Scientist: What is the starting design, and how does it sit on its target?

The target is an Actinomycetes nitroreductase: MGNVDFSERARSRYPGGRPTEEALGIQRRFMRVIERGLAPFAIVLETRGRTSGATRRVPLVMVRRRGIRYVVSMLGPDVGWVRNVHAADGRAAIIRRRREEVVLSEVPVPERPPILRRYLLIALGARPHMKVHWNSPLRDFERVAGDYPVFRVDRATP

The binder is a nanobody: QVQLVESGGGLVQAGGSLRLSCAASGSLSLFDEVGWYRQAPGKQREVVATSIGSVFTDYADSVKGRFTISRDNDKNTVDLQMNNLKPEDTADYYCRAIRFDFGGLFDSYWGQGTQVTVSS

In silico complex, binder last:
């Protein structure tokens, strides 16, 4: 029962890249911990739903590399928060202890490999879901970089 | 890749106490949430108490003030102290460990359960 079996079992809880009601309940409990600043590397991303207009919140890992903050979609481009970010021209908010308004800018594919490798070093739960191993050379990340959107996170200016 | 084994269930009179214990075959520190669920006959399984990280605990409203969850990462156990038991606490009790795969995914492991019966 290798990494493939583990990944397939985990994905069955997220048909179409959407969390089940059970998964949403688990997320809500964990988001309360993140919002108190008690979970290292985790943030709550707040976006506006493109169809409903309602506030949507999802927990994500945020990585830092050379002083720049990044978030990654380990499920690929076809997920709600990525679509919401694109519809809002990158505008979103990050919540840990306080709410920070941010702009998310998609990183070009050739620049993603070192960020994705650092992400996998930190985001242990993402490892079984990505098509590359955390200790792989950057060349292997280059082959899969197009599958995983990466966003640079900057403070929004008025 | 963890096995969870519950113990401590049984028959107890209303007002009494029981302590449930869940032993894990591997390190519980690798999990983001460890907790107890229960299922009464004919009902859906519901969360009873959870320990999230080392710092946050959450309880169902119906058990607040009566039940206490504790986690011991050195012994790889998570216990549920149940005081002032009521007949409505009668259920199968299950231990669960969850690793949260940020971005909306999770993986979890269940124990096989232990029966608690509270007589009036």
């Amino acid at each position: 029962m290798g990494n493939v079996d583990f990944s397939e079992r985990a994905r069955s809880r997220y048909p179409g890249g959407r969390p089940t009601e059970e998964a949403l309940g688990i997320q809500r409990r964990f988001m309360r911990v993140i919002e108190r600043g008690l979970a290292p590397f985790a943030i709550v991303l707040e976006t506006r739903g493109r169809t409903s207009g309602a506030t949507r919140r999802v927990p994500l890992v945020m990585v830092r590399r050379r002083g720049i903050r990044y978030v990654v979609s380990m499920l690929g481009p076809d997920v709600g928060w990525v679509r919401n970010v694109h519809a809002a021209d990158g505008r979103a908010a990050i919540i840990r202890r306080r709410r920070e308004e941010v702009v998310l800018s998609e990183v070009p594919v050739p620049e993603r490999p070192p960020i994705l490798r650092r992400y996998l070093l930190i985001a242990l739960g993402a490892r079984p879901h990505m098509k590359v191993h955390w200790n792989s050379p950057l060349r292997d990340f280059e082959r899969v970089a197009g599958d995983y959107p990466v966003f640079r996170v900057d403070r929004a200016t008025p | 890749q963890v096995q969870l084994v519950e113990s401590g269930g049984g028959l107890v009179q209303a007002g009494g106490s029981l302590r449930l214990s869940c032993a894990a075959s591997g390190s519980l520190s690798l999990f983001d949430e460890v907790g107890w669920y229960r299922q009464a006959p004919g009902k859906q399984r519901e969360v009873v108490a959870t320990s999230i990280g080392s710092v946050f605990t959450d309880y169902a409203d119906s058990v607040k003030g009566r039940f206490t969850i504790s986690r011991d990462n050195d012994k790889n156990t998570v216990d549920l102290q149940m005081n002032n038991l009521k007949p409505e606490d009668t259920a199968d009790y299950y231990c669960r460990a969850i690793r949260f795969d940020f971005g909306g995914l999770f993986d979890s492991y269940w124990g096989q359960g232990t029966q608690v019966t509270v007589s009036s």

Colleague: All structures and outcomes here are computed rather than measured. Numbering is sequential along each chain. The binder's CDR2 lies against the target helix carrying R29, F30 and V33, while CDR3 reaches from that helix to the target's P59–V61 strand and loop residues Y14, M74 and L75. Binder E33, D58 and R96 form salt bridges with target R29, R32 and E22, respectively. This design is the template until a variant beats it.

Scientist: What does L105V do in CDR3?

Colleague: It ties with the template in silico. Valine keeps the backbone hydrogen bond to target Y14 and the packing against Y14, M74 and H129, though it loses L75. Leucine stays.

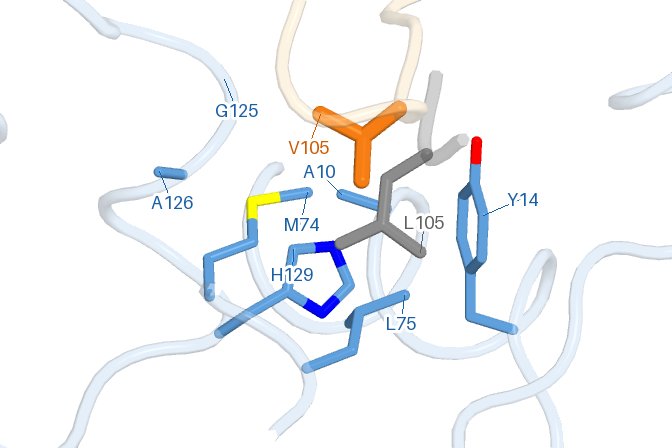
L105V near target Y14, M74 and H129, with the old side chain gray, the new one orange and target residues blue. Throughout, dashed lines are the polar contacts of just the one model drawn; the text counts only contacts that most of the models share.

Scientist: And G103E, in the same loop?

Colleague: It is far superior by the score and becomes the template. Glycine only grazes the target. In a shifted pose, E103 pairs backbones with target P59, packs against L60, M74 and L75, and hydrogen-bonds to S73, W81 and the M74 backbone. The carboxylate plausibly finds hydrogen-bond donors that glycine cannot reach.

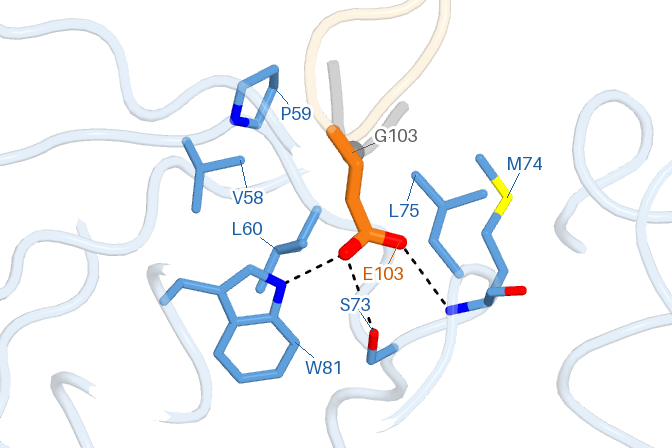
G103E among target P59, S73, M74 and W81.

Scientist: What about E33W/V55M/F102I, one swap per CDR?

Colleague: That variant underperforms badly in silico. In the template, E33 pairs with target R29, V55 touches L38, and F102 lies against F30, A42 and the strand. No reliable pose emerges for the variant, so no single swap can be blamed.

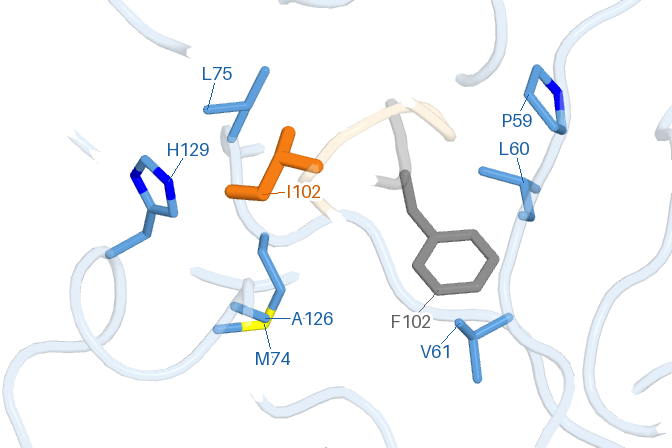
F102I beside target P59, L60 and V61.

Scientist: How does G104D fare?

Colleague: It is far inferior by the score. Glycine's backbone hydrogen-bonds to target Q27. Aspartate also bonds to Q27 and adds contacts with Y14, while binder F56 loses target V33. These contacts don't explain so large a drop.

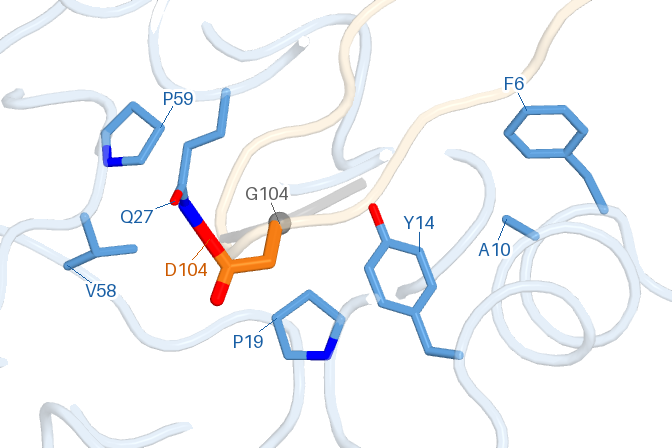
G104D near target Y14 and Q27.

Scientist: And F102S?

Colleague: It underperforms in silico. Serine still touches target L60 and V61 and hydrogen-bonds to the V61 backbone, but the pose shifts and the ring's contacts with F30, A42 and P59 disappear. That hydrophobic packing probably matters in this template.

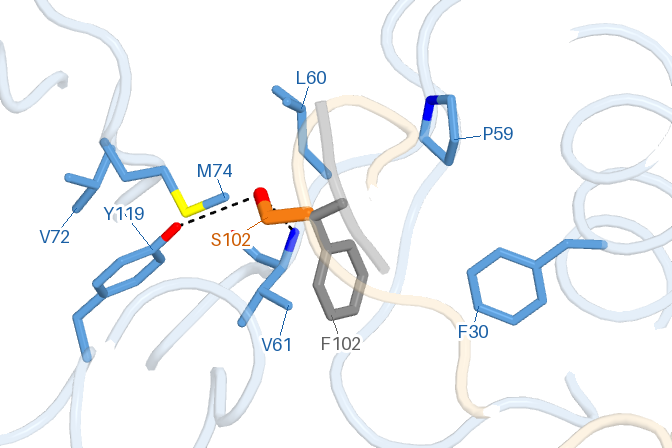
F102S beside target F30, L60 and V61.

Scientist: What happens with E103R/L105Y?

Colleague: The pair is much inferior by the score, with no dependable pose. Arginine reverses the charge facing target S73 and W81, and tyrosine adds bulk where leucine meets R13, M74 and H129. Either could be responsible.

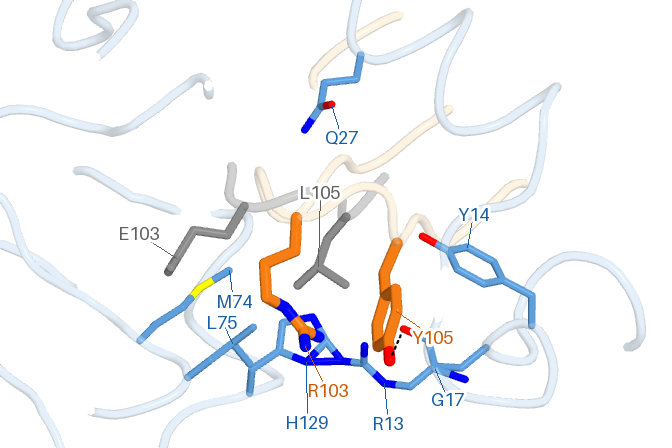
E103R/L105Y with target R13, M74 and H129.

Scientist: And D58I/D101R/E103M?

Colleague: In silico it underperforms heavily, and its placement is uncertain. Three binder acids go: D58, paired with target R32; D101, against target G125; and E103, with its side-chain hydrogen bonds. Their effects can't be separated.

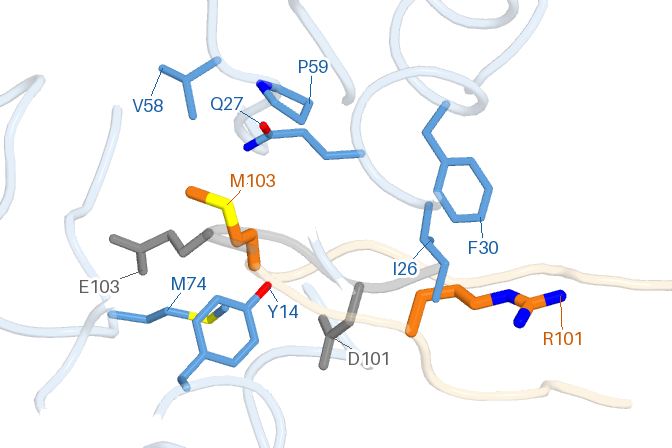
E103M and D101R with target Q27, P59 and M74.

Scientist: What does F56Y/F100L/F102G give?

Colleague: A far inferior design by the score. Y56 hydrogen-bonds to target R36, but L100 keeps only F30, losing I26 and R29, and G102 scarcely reaches the strand. The pose moves, and binder E103 loses its backbone pairing with target P59. Removing both CDR3 rings may leave the loop poorly supported.

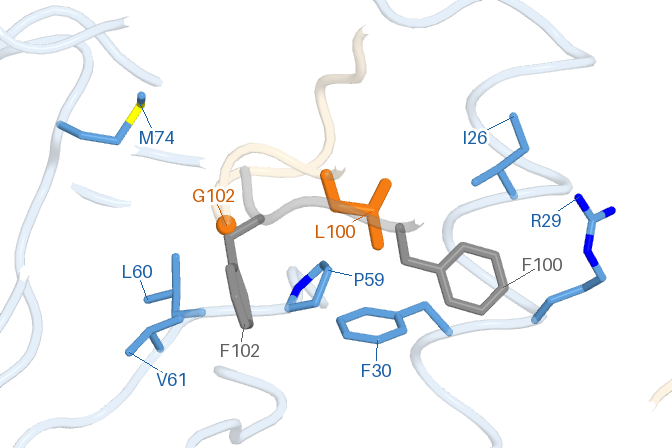
F102G and F100L near target I26, F30 and L60.

Scientist: How about E103Y alone?

Colleague: It underperforms by a wide margin in silico. Tyrosine retains the backbone pairing with target P59, but the hydrogen bonds to S73, W81 and M74 vanish as the pose shifts. A bulky ring seems ill suited to this partly polar site.

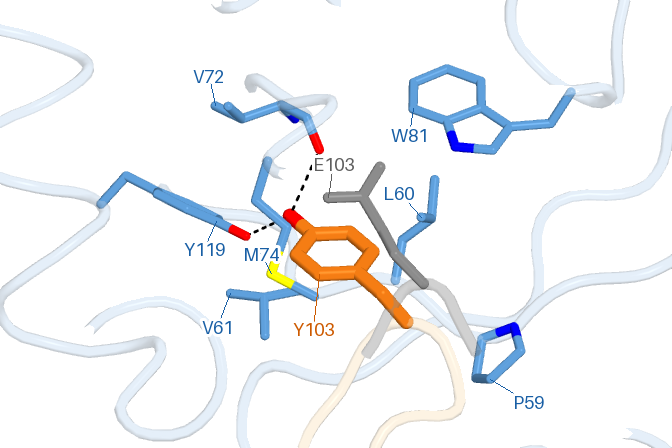
E103Y among target P59, M74 and W81.

Scientist: And G53F/D101A, in CDR2 and CDR3?

Colleague: This pair outperforms the template in silico, and both swaps carry forward. Where glycine has no steady contact, F53 packs against target F30, V33 and A39. A101 only brushes target G125, which aspartate rests against, and the pose shifts. Covering the hydrophobic patch is a plausible gain, though neither swap is tested alone.

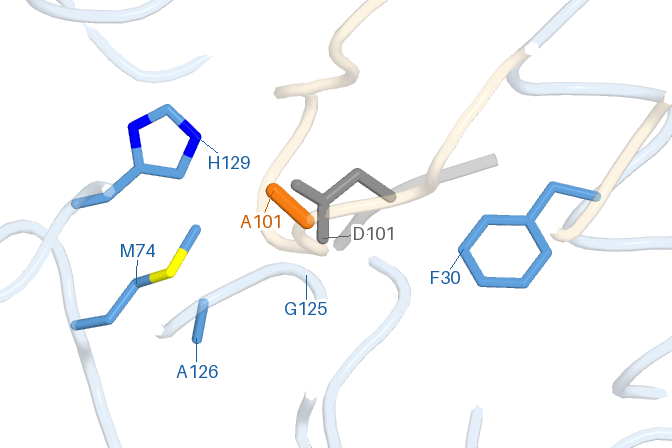
D101A near target M74, G125 and H129.

Scientist: What about E103G/L105P?

Colleague: The score is about level, so the template stays. G103 keeps only the backbone pairing with target P59, while P105 holds A10, M74 and H129 and trades R13 and L75 for Y14. Binder D32 and E33 gain contact with target F30, perhaps compensating. Glutamate is evidently dispensable in this combination.

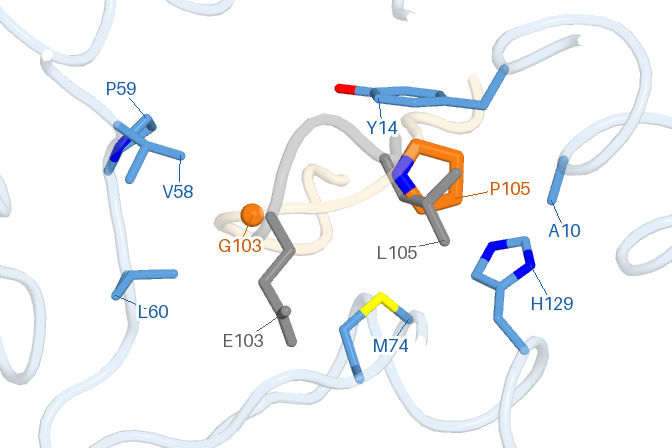
E103G/L105P with target Y14, P59 and M74.

Scientist: What does L105V do on this template?

Colleague: Again it makes no real difference in silico, and leucine remains. Valine loses target R13 but keeps A10, M74, L75 and H129, so the shorter hydrophobic side chain appears sufficient.

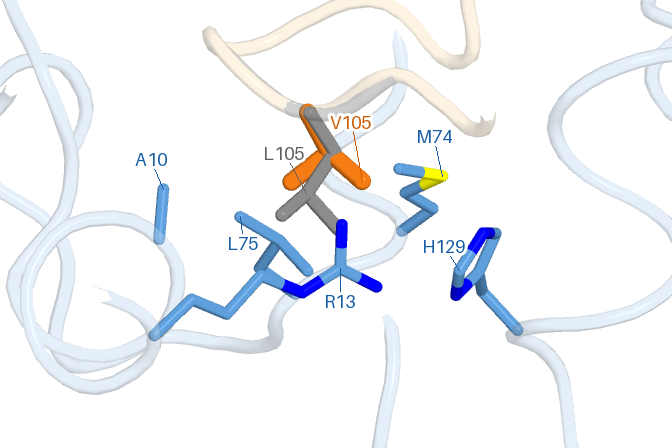
L105V beside target R13, M74 and L75.

Scientist: And F56W/F102L/F106Y?

Colleague: It is inferior by the score. W56 adds target L38, but L102 touches only L60 and M74, and Y106 loses a backbone hydrogen bond to R13. Binder E103 also loses its bonds to target P59 and S73. The CDR3 losses may outweigh the added packing.

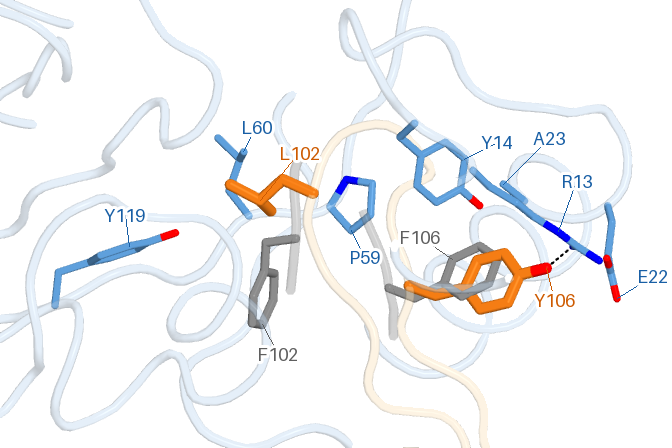
F102L and F106Y near target R13, A23 and L60.

Scientist: How does F102S/G104D/L105V do?

Colleague: It outperforms the template in silico and replaces it. S102 leaves the target strand for M74. D104 trades glycine's bond to target Q27 for backbone and side-chain hydrogen bonds to Y14, and touches P19. V105 also meets Y14, while binder D32, E33 and I52 gain target F30. Singly, on earlier templates, two of these swaps hurt and one is neutral. Perhaps they reseat the loop together, or binder F53 now covers target F30 well enough to free position 102.

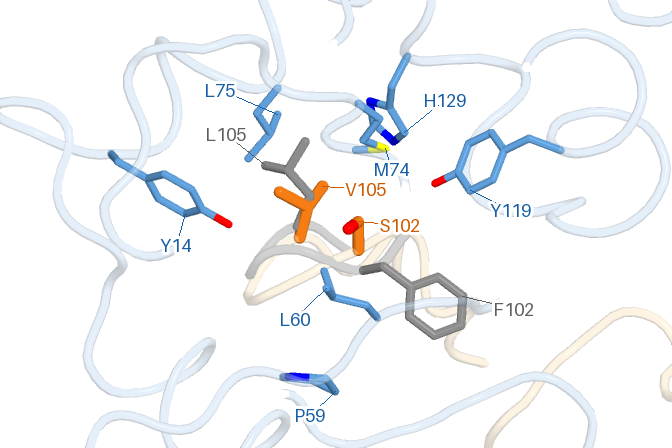
L105V and F102S with target Y14, L60 and M74.

Scientist: What about F53L/D58S/E103P?

Colleague: That combination underperforms in silico. L53 keeps only target A39, losing F30, V33, I34 and P40. Proline packs along the target strand but loses the hydrogen bonds to Q27, P59 and W81. Binder D58 hardly touches the target beforehand, so the other two swaps are likelier causes.

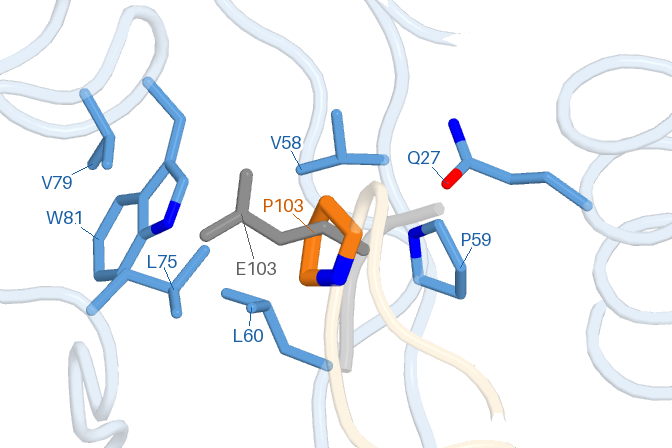
E103P among target Q27, P59 and W81.

Scientist: And A101E?

Colleague: By the score it is far inferior. Alanine rests against target M74 and G125, whereas glutamate forms salt bridges with R9 and R11 and bonds to H129. The pose shifts, and binder F53, D104 and V105 lose target P40, P19 and H129, respectively. The new charge pairs may come at the cost of the overall fit.

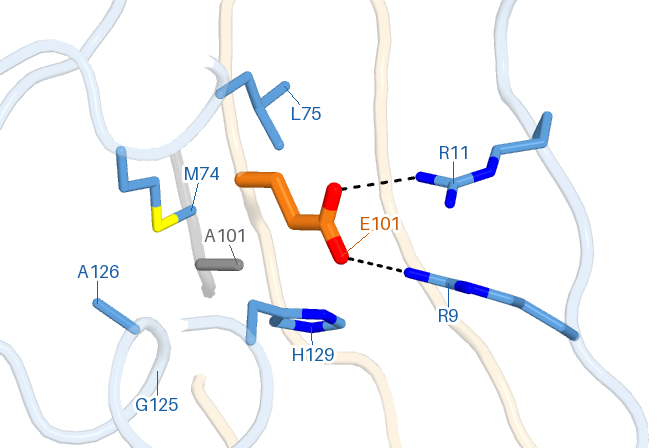
A101E near target R9, R11 and H129.

Scientist: What happens with D32N/F100Y/D104W?

Colleague: It underperforms sharply in silico. In CDR1, N32 loses target F30. Y100 keeps F30 but leaves the strand for I26, and W104 stays against Y14 and P19 without aspartate's side-chain hydrogen bond. Any of these losses could contribute.

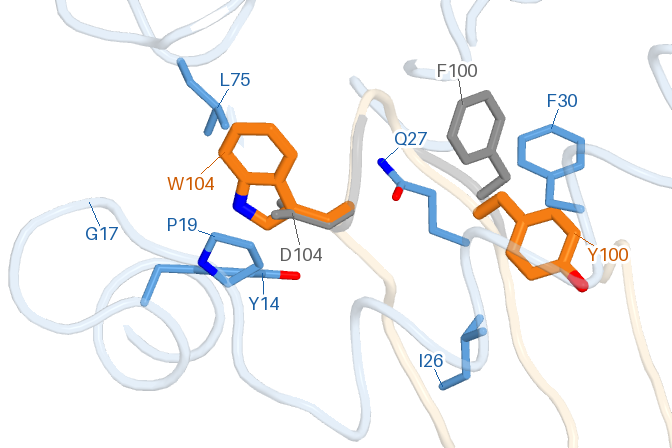
D104W and F100Y with target Y14, P19 and F30.

Scientist: Which design is best overall?

Colleague: The one carrying G53F/D101A/F102S/G103E/G104D/L105V, which far outperforms the start in silico and has a confidently predicted interface: QVQLVESGGGLVQAGGSLRLSCAASGSLSLFDEVGWYRQAPGKQREVVATSIFSVFTDYADSVKGRFTISRDNDKNTVDLQMNNLKPEDTADYYCRAIRFASEDVFDSYWGQGTQVTVSS

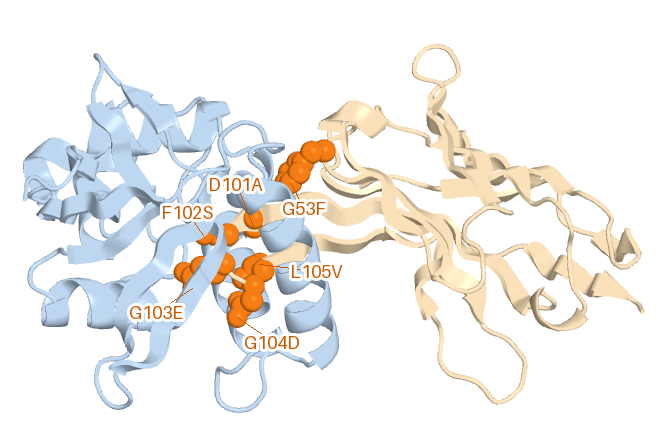
The final complex, with the target pale blue, the binder pale orange and side chains that differ from the start as orange spheres.

Scientist: So what does this target want from a binder?

Colleague: The predictions favor hydrophobic cover over target I26, F30, V33 and L38, supplied by binder I52, F53, F56, F100 and F106, with F100 also reaching the strand. Binder E33, R96 and D107 add salt bridges to target R29, E22 and R13.

In CDR3, they favor glutamate at 103, bonded to target P59 and W81, although glycine ties when accompanied by P105. Position 105 accepts leucine or valine, and alanine suits 101. Binder S102 and D104, the latter bonded to target Y14, are favored only in combination.

They disfavor tyrosine at 103, glutamate at 101, and the combinations placing arginine, methionine or proline at 103. Most replacements of binder F102 also fare poorly, so each swap needs judging in its own template, and added contacts alone don't ensure better predicted binding.